Client: My target is a LexA family transcriptional regulator from Paenibacillus mucilaginosus: MSGQDVHAAGTAPEEHEFVYVHQGDTLWEIASEYAPDEDIRDYIDEIKKLNGLKSSALQTGQKLLLP

My starting antibody Fv is: VH: QVQLVQSGAEVKKPGSSVKVSCKASGGSISKHAIGWVRQAPGQGLEWVGSVKLSRDTINYARKFQGRVTITADKSSNIAYMELTSLRFEDTAVYYCAREPQYRPKKKNQLLPDNMLVWGQGTTVTVSS VL: QSALTQPPSASGSPGQSVTISCTGTYNDVGRLKILSWYQQHAGKVPKLMIFEVSKRASGVPDRFSGSKSGNTASLTVSGLQAEDEADYYCSSYDLDDNTYVFGGGTKLTVL

The predicted pose of the binder on its target:
Amino acid sequence: MSGQDVHAAGTAPEEHEFVYVHQGDTLWEIASEYAPDEDIRDYIDEIKKLNGLKSSALQTGQKLLLP
Amino acid sequence: QVQLVQSGAEVKKPGSSVKVSCKASGGSISKHAIGWVRQAPGQGLEWVGSVKLSRDTINYARKFQGRVTITADKSSNIAYMELTSLRFEDTAVYYCAREPQYRPKKKNQLLPDNMLVWGQGTTVTVSS
Amino acid sequence: QSALTQPPSASGSPGQSVTISCTGTYNDVGRLKILSWYQQHAGKVPKLMIFEVSKRASGVPDRFSGSKSGNTASLTVSGLQAEDEADYYCSSYDLDDNTYVFGGGTKLTVL
Repeated sequence: MSGQDVHAAGTAPEEHEFVYVHQGDTLWEIASEYAPDEDIRDYIDEIKKLNGLKSSALQTGQKLLLP
Repeated sequence: QVQLVQSGAEVKKPGSSVKVSCKASGGSISKHAIGWVRQAPGQGLEWVGSVKLSRDTINYARKFQGRVTITADKSSNIAYMELTSLRFEDTAVYYCAREPQYRPKKKNQLLPDNMLVWGQGTTVTVSS
Repeated sequence: QSALTQPPSASGSPGQSVTISCTGTYNDVGRLKILSWYQQHAGKVPKLMIFEVSKRASGVPDRFSGSKSGNTASLTVSGLQAEDEADYYCSSYDLDDNTYVFGGGTKLTVL
């Protein structure tokens, strides 16, 4: 289960895989489940970039795109 | 196994700069993160900053922002930390360390570089 | 940016258990799994004991354990031995700005 389904940006809207944030979810736990073979911290930086996040805090019900 | 060997002790005057080197042997640093931690005499550990070489990203502790520069040369397997505008309170032992990697847990996968490795420390003394 | 609070000292007799606390602000201990414990003997370089809250580093005996509850992480050292006398530091990684912070350290004395 990796984030390898993320499509390259730049030409047309891409369908990213995503999750909805449930109560008690953390960005660390979500990233650790979906990260490709790389450091989880790097994947978190990519998630923050893709979703325009300024903080690692998540809101329940939030749609989180996966890179 | 990877070893980190740091440059020798330095005695510096206030207002000057110091550049400490950290050379890895027995393995590459090119896909790892190298952190810098200092410890003043009789005091605790204090993180200075890190470079993540997988993506060439650098982060500094807030109190050092503007005075510290962390760099690395992947081809020579050396990381550097330079601290400028030295003050008496910058007197400390400066350690480099290869940070553990935080990889997703996968069934039957080994975690190959999960060890934190420390350099021996470089004593920097700031005195007039 | 958060600060991690540790008691400045702790003590126990050989064979007993001691727990060292590490309390964070900004909910970072409660949200994050990147919390580590380091042991430092006098005059030596620090050694990683526990990472990701509760995982033991290679070669660390199972009498060292880590846990968390709410915003407080704990290092428990059971079956105390004389060589456990050292300074202990917690640290955490802040995912908001990609920085580390250390607690102030706890001097563990074995009586």

What does the site look like?

Consultant: All structures and outcomes here are computed predictions, untested by experiment. Numbering is sequential along each chain; HC and LC mark the antibody's heavy and light chains, and unmarked residues are the target's.

The site is largely helical and acidic, with Trp28 and Arg41 offering surfaces for packing. HC Tyr102 lies against both, while LC Tyr93 and LC Tyr100 meet Arg41. Basic HC residues pair with Asp37, Glu38, Asp42, Asp45 and Glu46, and the third LC binding loop reaches Ile44, Lys48 and Ser56.

Client: How does LC Y93H + LC D96Y change affinity?

Consultant: LC Tyr93 rests against Arg41; LC Asp96 touches Ser55 and hydrogen-bonds to Ser56 and Lys48. The pair is predicted to lower affinity. No reliable pose emerges, but a bulky tyrosine may fit poorly where aspartate makes close polar contacts. The starting design remains the parent sequence, the one each candidate builds on.

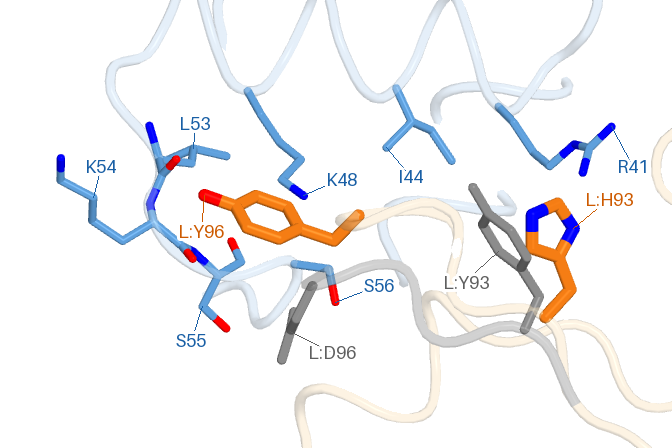
LC D96Y and LC Y93H are overlaid on the earlier pose near Arg41, Lys48 and Ser56, with old side chains gray, new ones orange and target residues blue. The close-ups each come from a single predicted structure, whose polar contacts are dashed; the text counts only contacts that most of the models share.

Client: Should HC A33P + HC R55K go into affinity maturation?

Consultant: HC Ala33 grazes Arg41, and HC Arg55 forms salt bridges with Glu38, Asp42 and Glu46. Yes; predicted binding improves, so both enter the parent sequence. HC Lys55 keeps the glutamate bridges, while HC Lys52 loses Asp45 and settles against Asp42. Proline adds no contact but may stiffen its loop; neither change can be credited alone.

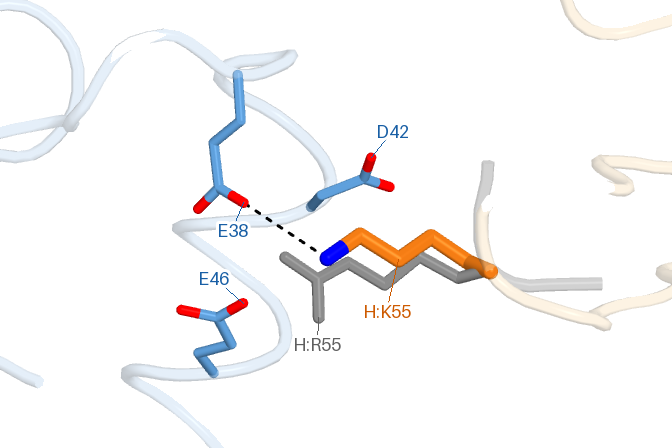
HC R55K is shown with Glu38, Asp42 and Glu46.

Client: Does HC K52Y + HC K107R + LC L95W weaken or strengthen binding?

Consultant: HC Lys52 pairs with Asp42, HC Lys107 has no stable contact, and LC Leu95 nestles against Trp28 and Ile44. Predicted binding weakens greatly, leaving no dependable pose. Tryptophan may crowd that hydrophobic patch, and tyrosine cannot replace a salt bridge.

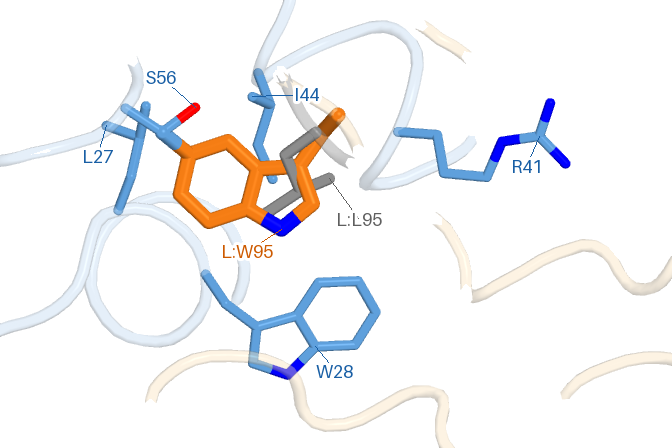
LC L95W is shown near Trp28, Ile44 and Ser56.

Client: Tell me plainly whether HC Y102L + LC Y100K helps or harms.

Consultant: HC Tyr102 contacts Trp28, Asp39, Ile40 and Arg41; LC Tyr100 hydrogen-bonds to Arg41. It harms predicted binding. The pose is uncertain, but lysine could repel Arg41, and leucine lacks a flat ring to lay against it.

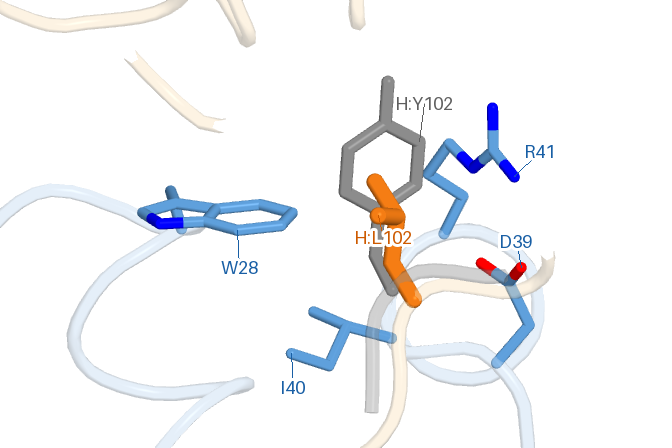
HC Y102L appears with Trp28, Asp39, Ile40 and Arg41.

Client: LC I34V + LC E52M + LC Y100D: good idea or bad idea?

Consultant: LC Ile34 leans on Trp28, LC Glu52 brushes it, and LC Tyr100 bonds to Arg41. Bad idea; computed binding drops sharply, with no trustworthy pose. Both charges have now fared poorly at LC position 100, hinting that tyrosine's reach matters, though other changes accompany each.

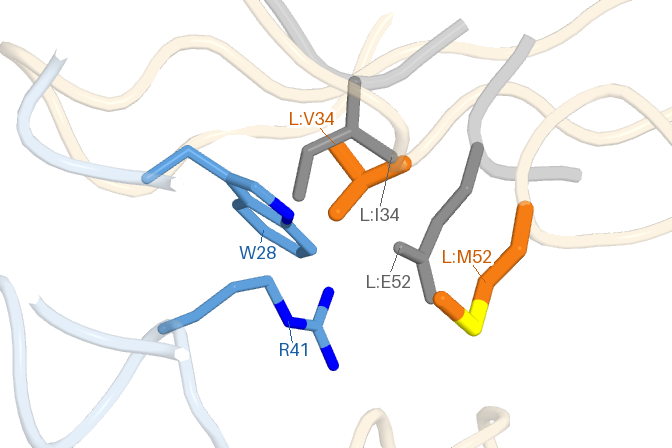
LC I34V and LC E52M appear with Trp28 and Arg41.

Client: Claim: HC K55R + HC Q101I + LC K33D + LC N98H binds about as well as the parent sequence. True or false?

Consultant: HC Lys55 bridges Glu38 and Glu46, HC Gln101 skims Asp39, LC Lys33 has no lasting contact, and LC Asn98 hydrogen-bonds to Asp45. False; it is predicted to bind far better and becomes the parent sequence.

LC Asp33 touches and hydrogen-bonds to Trp28, while neighboring LC Arg31 and LC Leu32 engage Thr26 and Trp28. HC Arg55 pairs with Asp42, LC His98 keeps the Asp45 bond, and HC Ile101 makes only glancing contact. A closer fit around Trp28 may explain the gain, but no change is isolated.

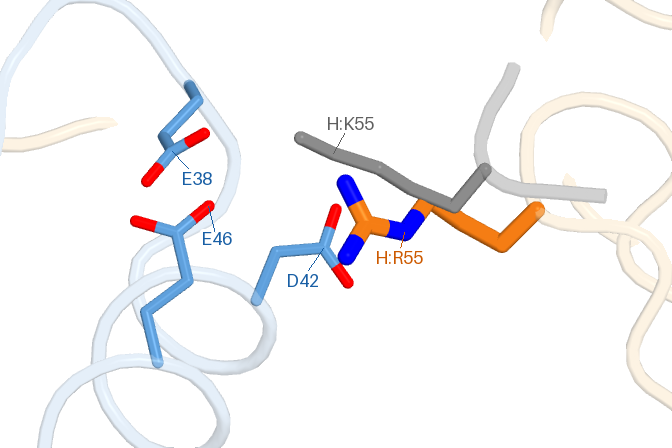
HC K55R is drawn with Glu38, Asp42 and Glu46.

Client: How does HC E99D + HC L110P + HC N114D change affinity?

Consultant: None of the three old residues touches the target consistently. The changes are predicted to lower affinity a great deal. HC Asp99 gains a salt bridge to Arg41, but the pose shifts and HC Tyr102 loses its Trp28 packing and Ile40 backbone bond. Residues without contacts may still shape this loop.

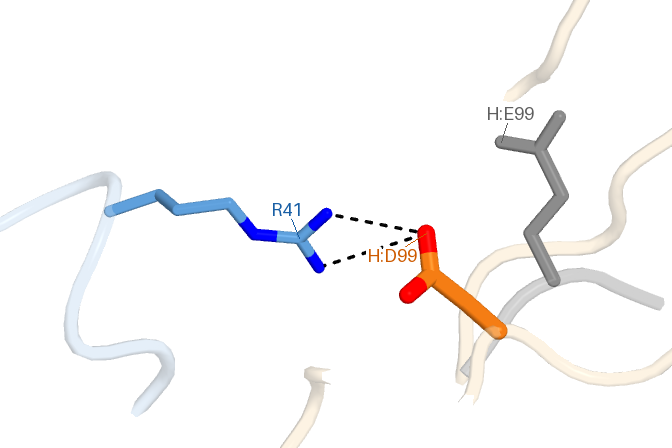
HC E99D is drawn with Arg41.

Client: Should HC I101Q + HC Y102F + HC R103G go into maturation?

Consultant: HC Ile101 grazes Asp39 and Arg41, HC Tyr102 lies against Trp28 and Arg41, and HC Arg103 pairs with Asp37. No; modelled binding is severely undermined, and no pose is convincing. Glycine removes a complementary charge and may loosen the loop.

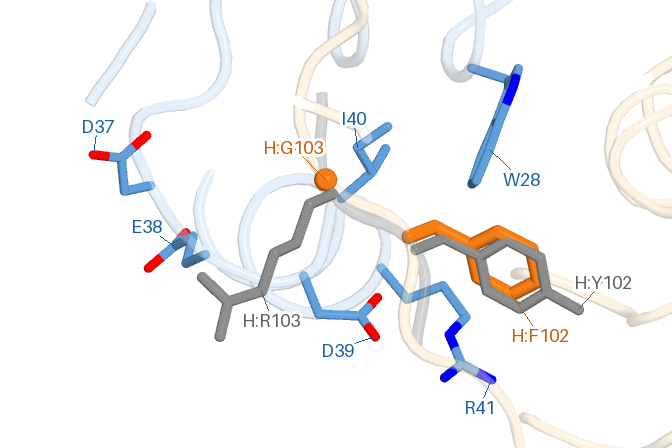
HC Y102F and HC R103G appear near Trp28, Asp37 and Arg41.

Client: Does HC Y102L + LC Y26R + LC Y93F weaken or strengthen binding?

Consultant: HC Tyr102 touches Trp28 and Arg41, LC Tyr26 brushes Thr26, and LC Tyr93 flanks Arg41. Predicted binding weakens greatly. HC Leu102 and LC Phe93 keep the same partners, but the first LC loop rearranges its contacts, losing some with Trp28 and bringing LC Asp33 near like-charged Glu29. That may contribute.

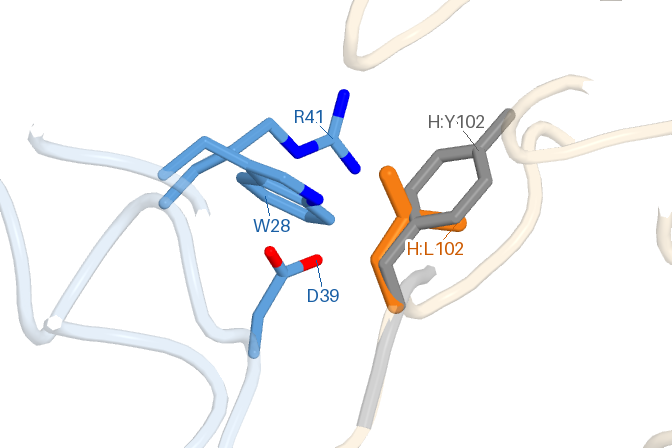
HC Y102L is shown with Trp28, Asp39 and Arg41.

Client: Tell me plainly whether HC I101P + HC Q109E + HC M115E helps or harms.

Consultant: HC Ile101 skims Asp39 and Arg41, HC Gln109 skims Asp37, and HC Met115 has no regular partner. It harms predicted binding badly. None of the replacements makes stable contact, the pose moves, and bridges to Asp37 and Asp42 disappear. Proline may distort the loop, and the glutamates may be repelled by this acidic surface.

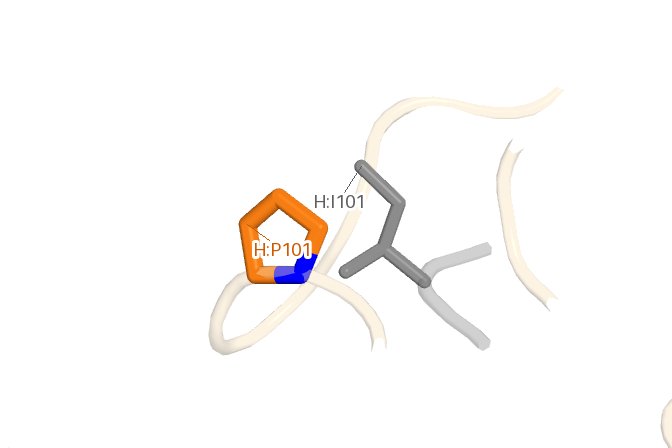
HC I101P is shown with the old binder laid onto the new pose.

Client: HC I101K + LC D33F + LC Y93D + LC L95I: good idea or bad?

Consultant: HC Ile101 grazes Asp39 and Arg41, LC Asp33 bonds to Trp28, LC Tyr93 meets Arg41, and LC Leu95 touches Ile44 and Ser56. Bad idea; expected binding falls steeply. Without a reliable pose, I can only suspect that disturbing both Trp28 and Arg41 contacts is costly.

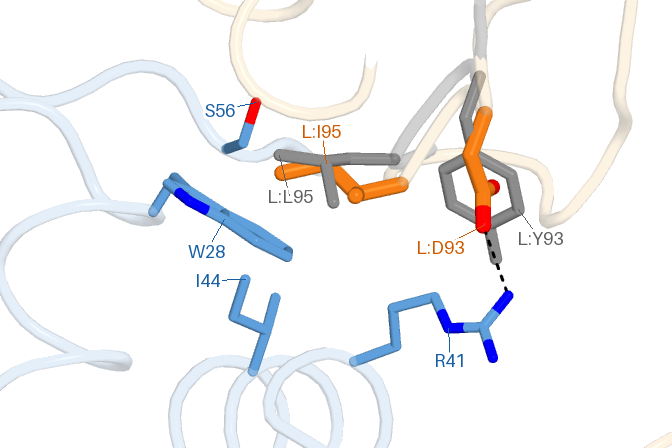
LC L95I and LC Y93D appear with Trp28, Arg41, Ile44 and Ser56.

Client: Claim: HC P100I + HC L116E + LC I34G leaves binding about equal. True or false?

Consultant: HC Pro100 bonds to Arg41 through its backbone, HC Leu116 has no stable contact, and LC Ile34 rests on Trp28 and Arg41. False; this candidate is predicted to bind better and becomes the parent sequence.

HC Ile100 keeps the backbone bond, while HC Glu99 gains Arg41, HC Tyr102 adds packing against Ile40, and HC Lys105 bonds to Ser32's backbone. HC Glu116 has no partner, and the first LC loop gives up some Thr26 and Trp28 contacts. Removing proline's constraint and LC Ile34's bulk may let the third HC loop settle better.

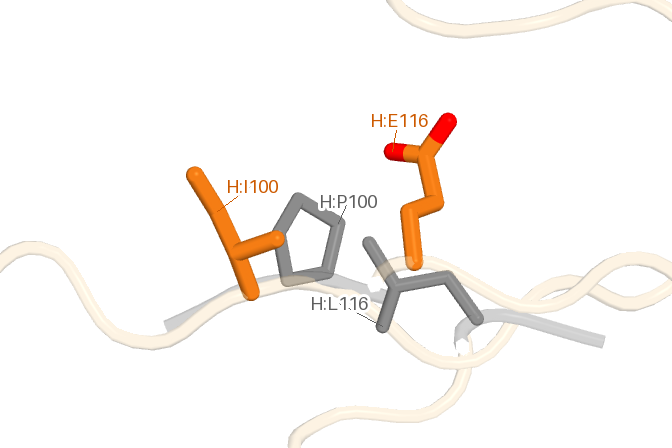
HC P100I and HC L116E are shown, with no target residue close enough to draw.

Client: How does HC I100S + LC D96E + LC Y100W change affinity?

Consultant: HC Ile100 and LC Tyr100 hydrogen-bond to Arg41; LC Asp96 engages Lys48, Ser55 and Ser56. Predicted affinity falls a long way, with no clear pose. Glutamate keeps the charge but may overreach, and tryptophan lacks tyrosine's hydroxyl.

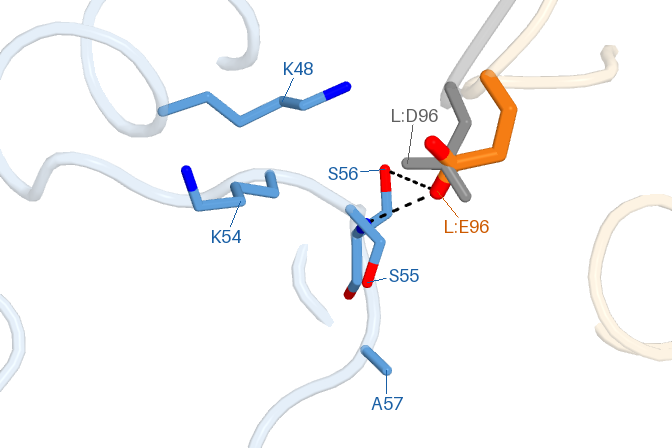
LC D96E is drawn near Lys48, Ser55 and Ser56.

Client: Should HC I101W + HC Y102F + HC P104S + HC K105R go into maturation?

Consultant: HC Ile101 touches Asp39; HC Tyr102 covers Trp28, Ile40 and Arg41; HC Pro104 meets Ala35, Asp37 and Ile40; HC Lys105 holds Ser32 and Glu33. No; computed binding suffers heavily. The pose is unresolved, perhaps because this closely fitted stretch cannot absorb so much reshaping.

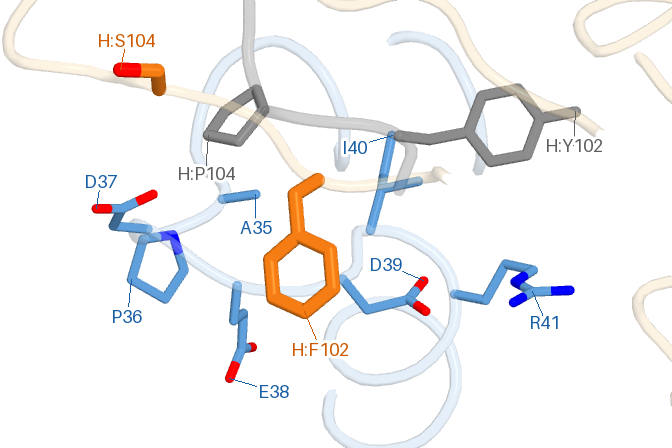
HC Y102F and HC P104S appear near Ala35, Asp37, Ile40 and Arg41.

Client: Does HC R103A + LC D33E + LC L95G weaken or strengthen binding?

Consultant: HC Arg103 pairs with Asp37, LC Asp33 touches Trp28, and LC Leu95 lies against Trp28, Ile44 and Ser56. Modelled binding weakens sharply. LC Glu33 adds contacts with Thr26 and Leu27, but losing the Asp37 bridge and leucine's packing probably outweighs them.

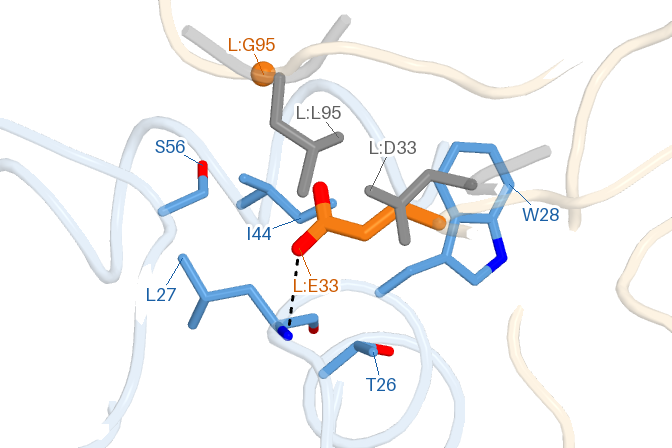
LC L95G and LC D33E are shown near Thr26, Trp28 and Ile44.

Client: Tell me plainly whether HC I100A + HC K106M + LC H98K helps or harms.

Consultant: HC Ile100's backbone bonds to Arg41, HC Lys106 has no consistent partner, and LC His98 touches and hydrogen-bonds to Asp45. It harms predicted binding. Alanine keeps the backbone bond and LC Lys98 forms a salt bridge with Asp45, so the contacts don't readily explain the loss.

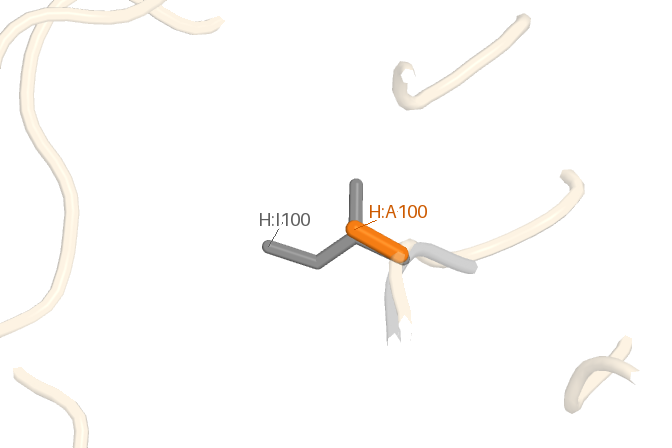
HC I100A is shown, with no target residue near enough to draw.

Client: HC P33M + LC Y93R + LC H98R: good idea or bad?

Consultant: HC Pro33 brushes Arg41, LC Tyr93 rests against it, and LC His98 bonds to Asp45. Bad idea; predicted binding drops steeply. Methionine still only grazes Arg41. Both arginines pair with Asp45, but LC Arg93 sits against Arg41, where repulsion may outweigh those gains.

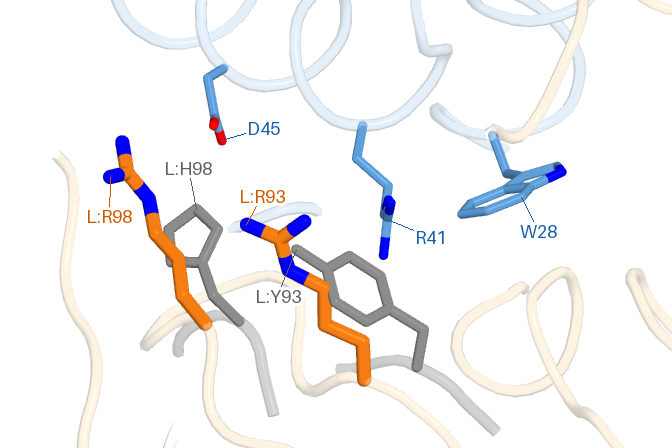
LC Y93R and LC H98R appear with Trp28, Arg41 and Asp45.

Client: Which design comes out best?

Consultant: The one carrying HC A33P + HC P100I + HC Q101I + HC L116E + LC K33D + LC I34G + LC N98H. Its interface is confidently modelled, and it is predicted to bind far better than the start: VH: QVQLVQSGAEVKKPGSSVKVSCKASGGSISKHPIGWVRQAPGQGLEWVGSVKLSRDTINYARKFQGRVTITADKSSNIAYMELTSLRFEDTAVYYCAREIIYRPKKKNQLLPDNMEVWGQGTTVTVSS VL: QSALTQPPSASGSPGQSVTISCTGTYNDVGRLDGLSWYQQHAGKVPKLMIFEVSKRASGVPDRFSGSKSGNTASLTVSGLQAEDEADYYCSSYDLDDHTYVFGGGTKLTVL

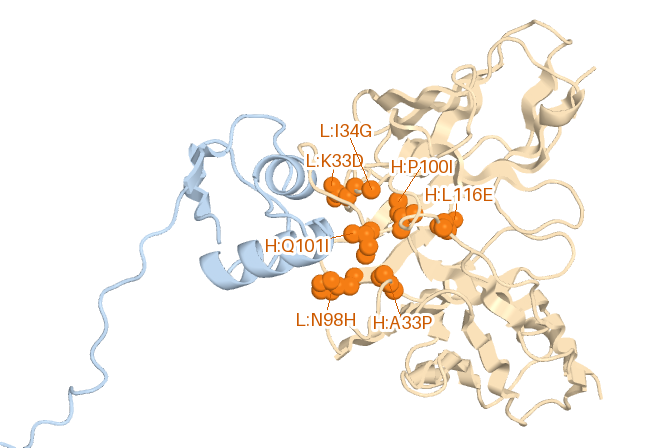
The final complex shows the target in pale blue and the binder in pale orange, with changed side chains as orange spheres.

Client: What does this target want from a binder?

Consultant: Every candidate combines changes, so individual preferences are inferences. The predictions favor tyrosines around Arg41: HC Tyr102, which also covers Trp28 and Ile40, plus LC Tyr93 and LC Tyr100. They favor positive partners for the acidic patch, such as HC Arg103 and either arginine or lysine at HC position 55. On the other chain, they favor medium-sized, hydrophobic LC Leu95 between Trp28 and Ile44, short acidic LC Asp96 by Lys48 and Ser56, LC Asp33 by Trp28, and a hydrogen-bonding histidine at LC position 98.

They argue against adding positive charge beside Arg41, replacing those tyrosines, or stripping side chains from the tip of the third HC loop. That loop's base can be tuned, but even positions without contacts call for care, and an extra salt bridge is no guarantee of better predicted binding.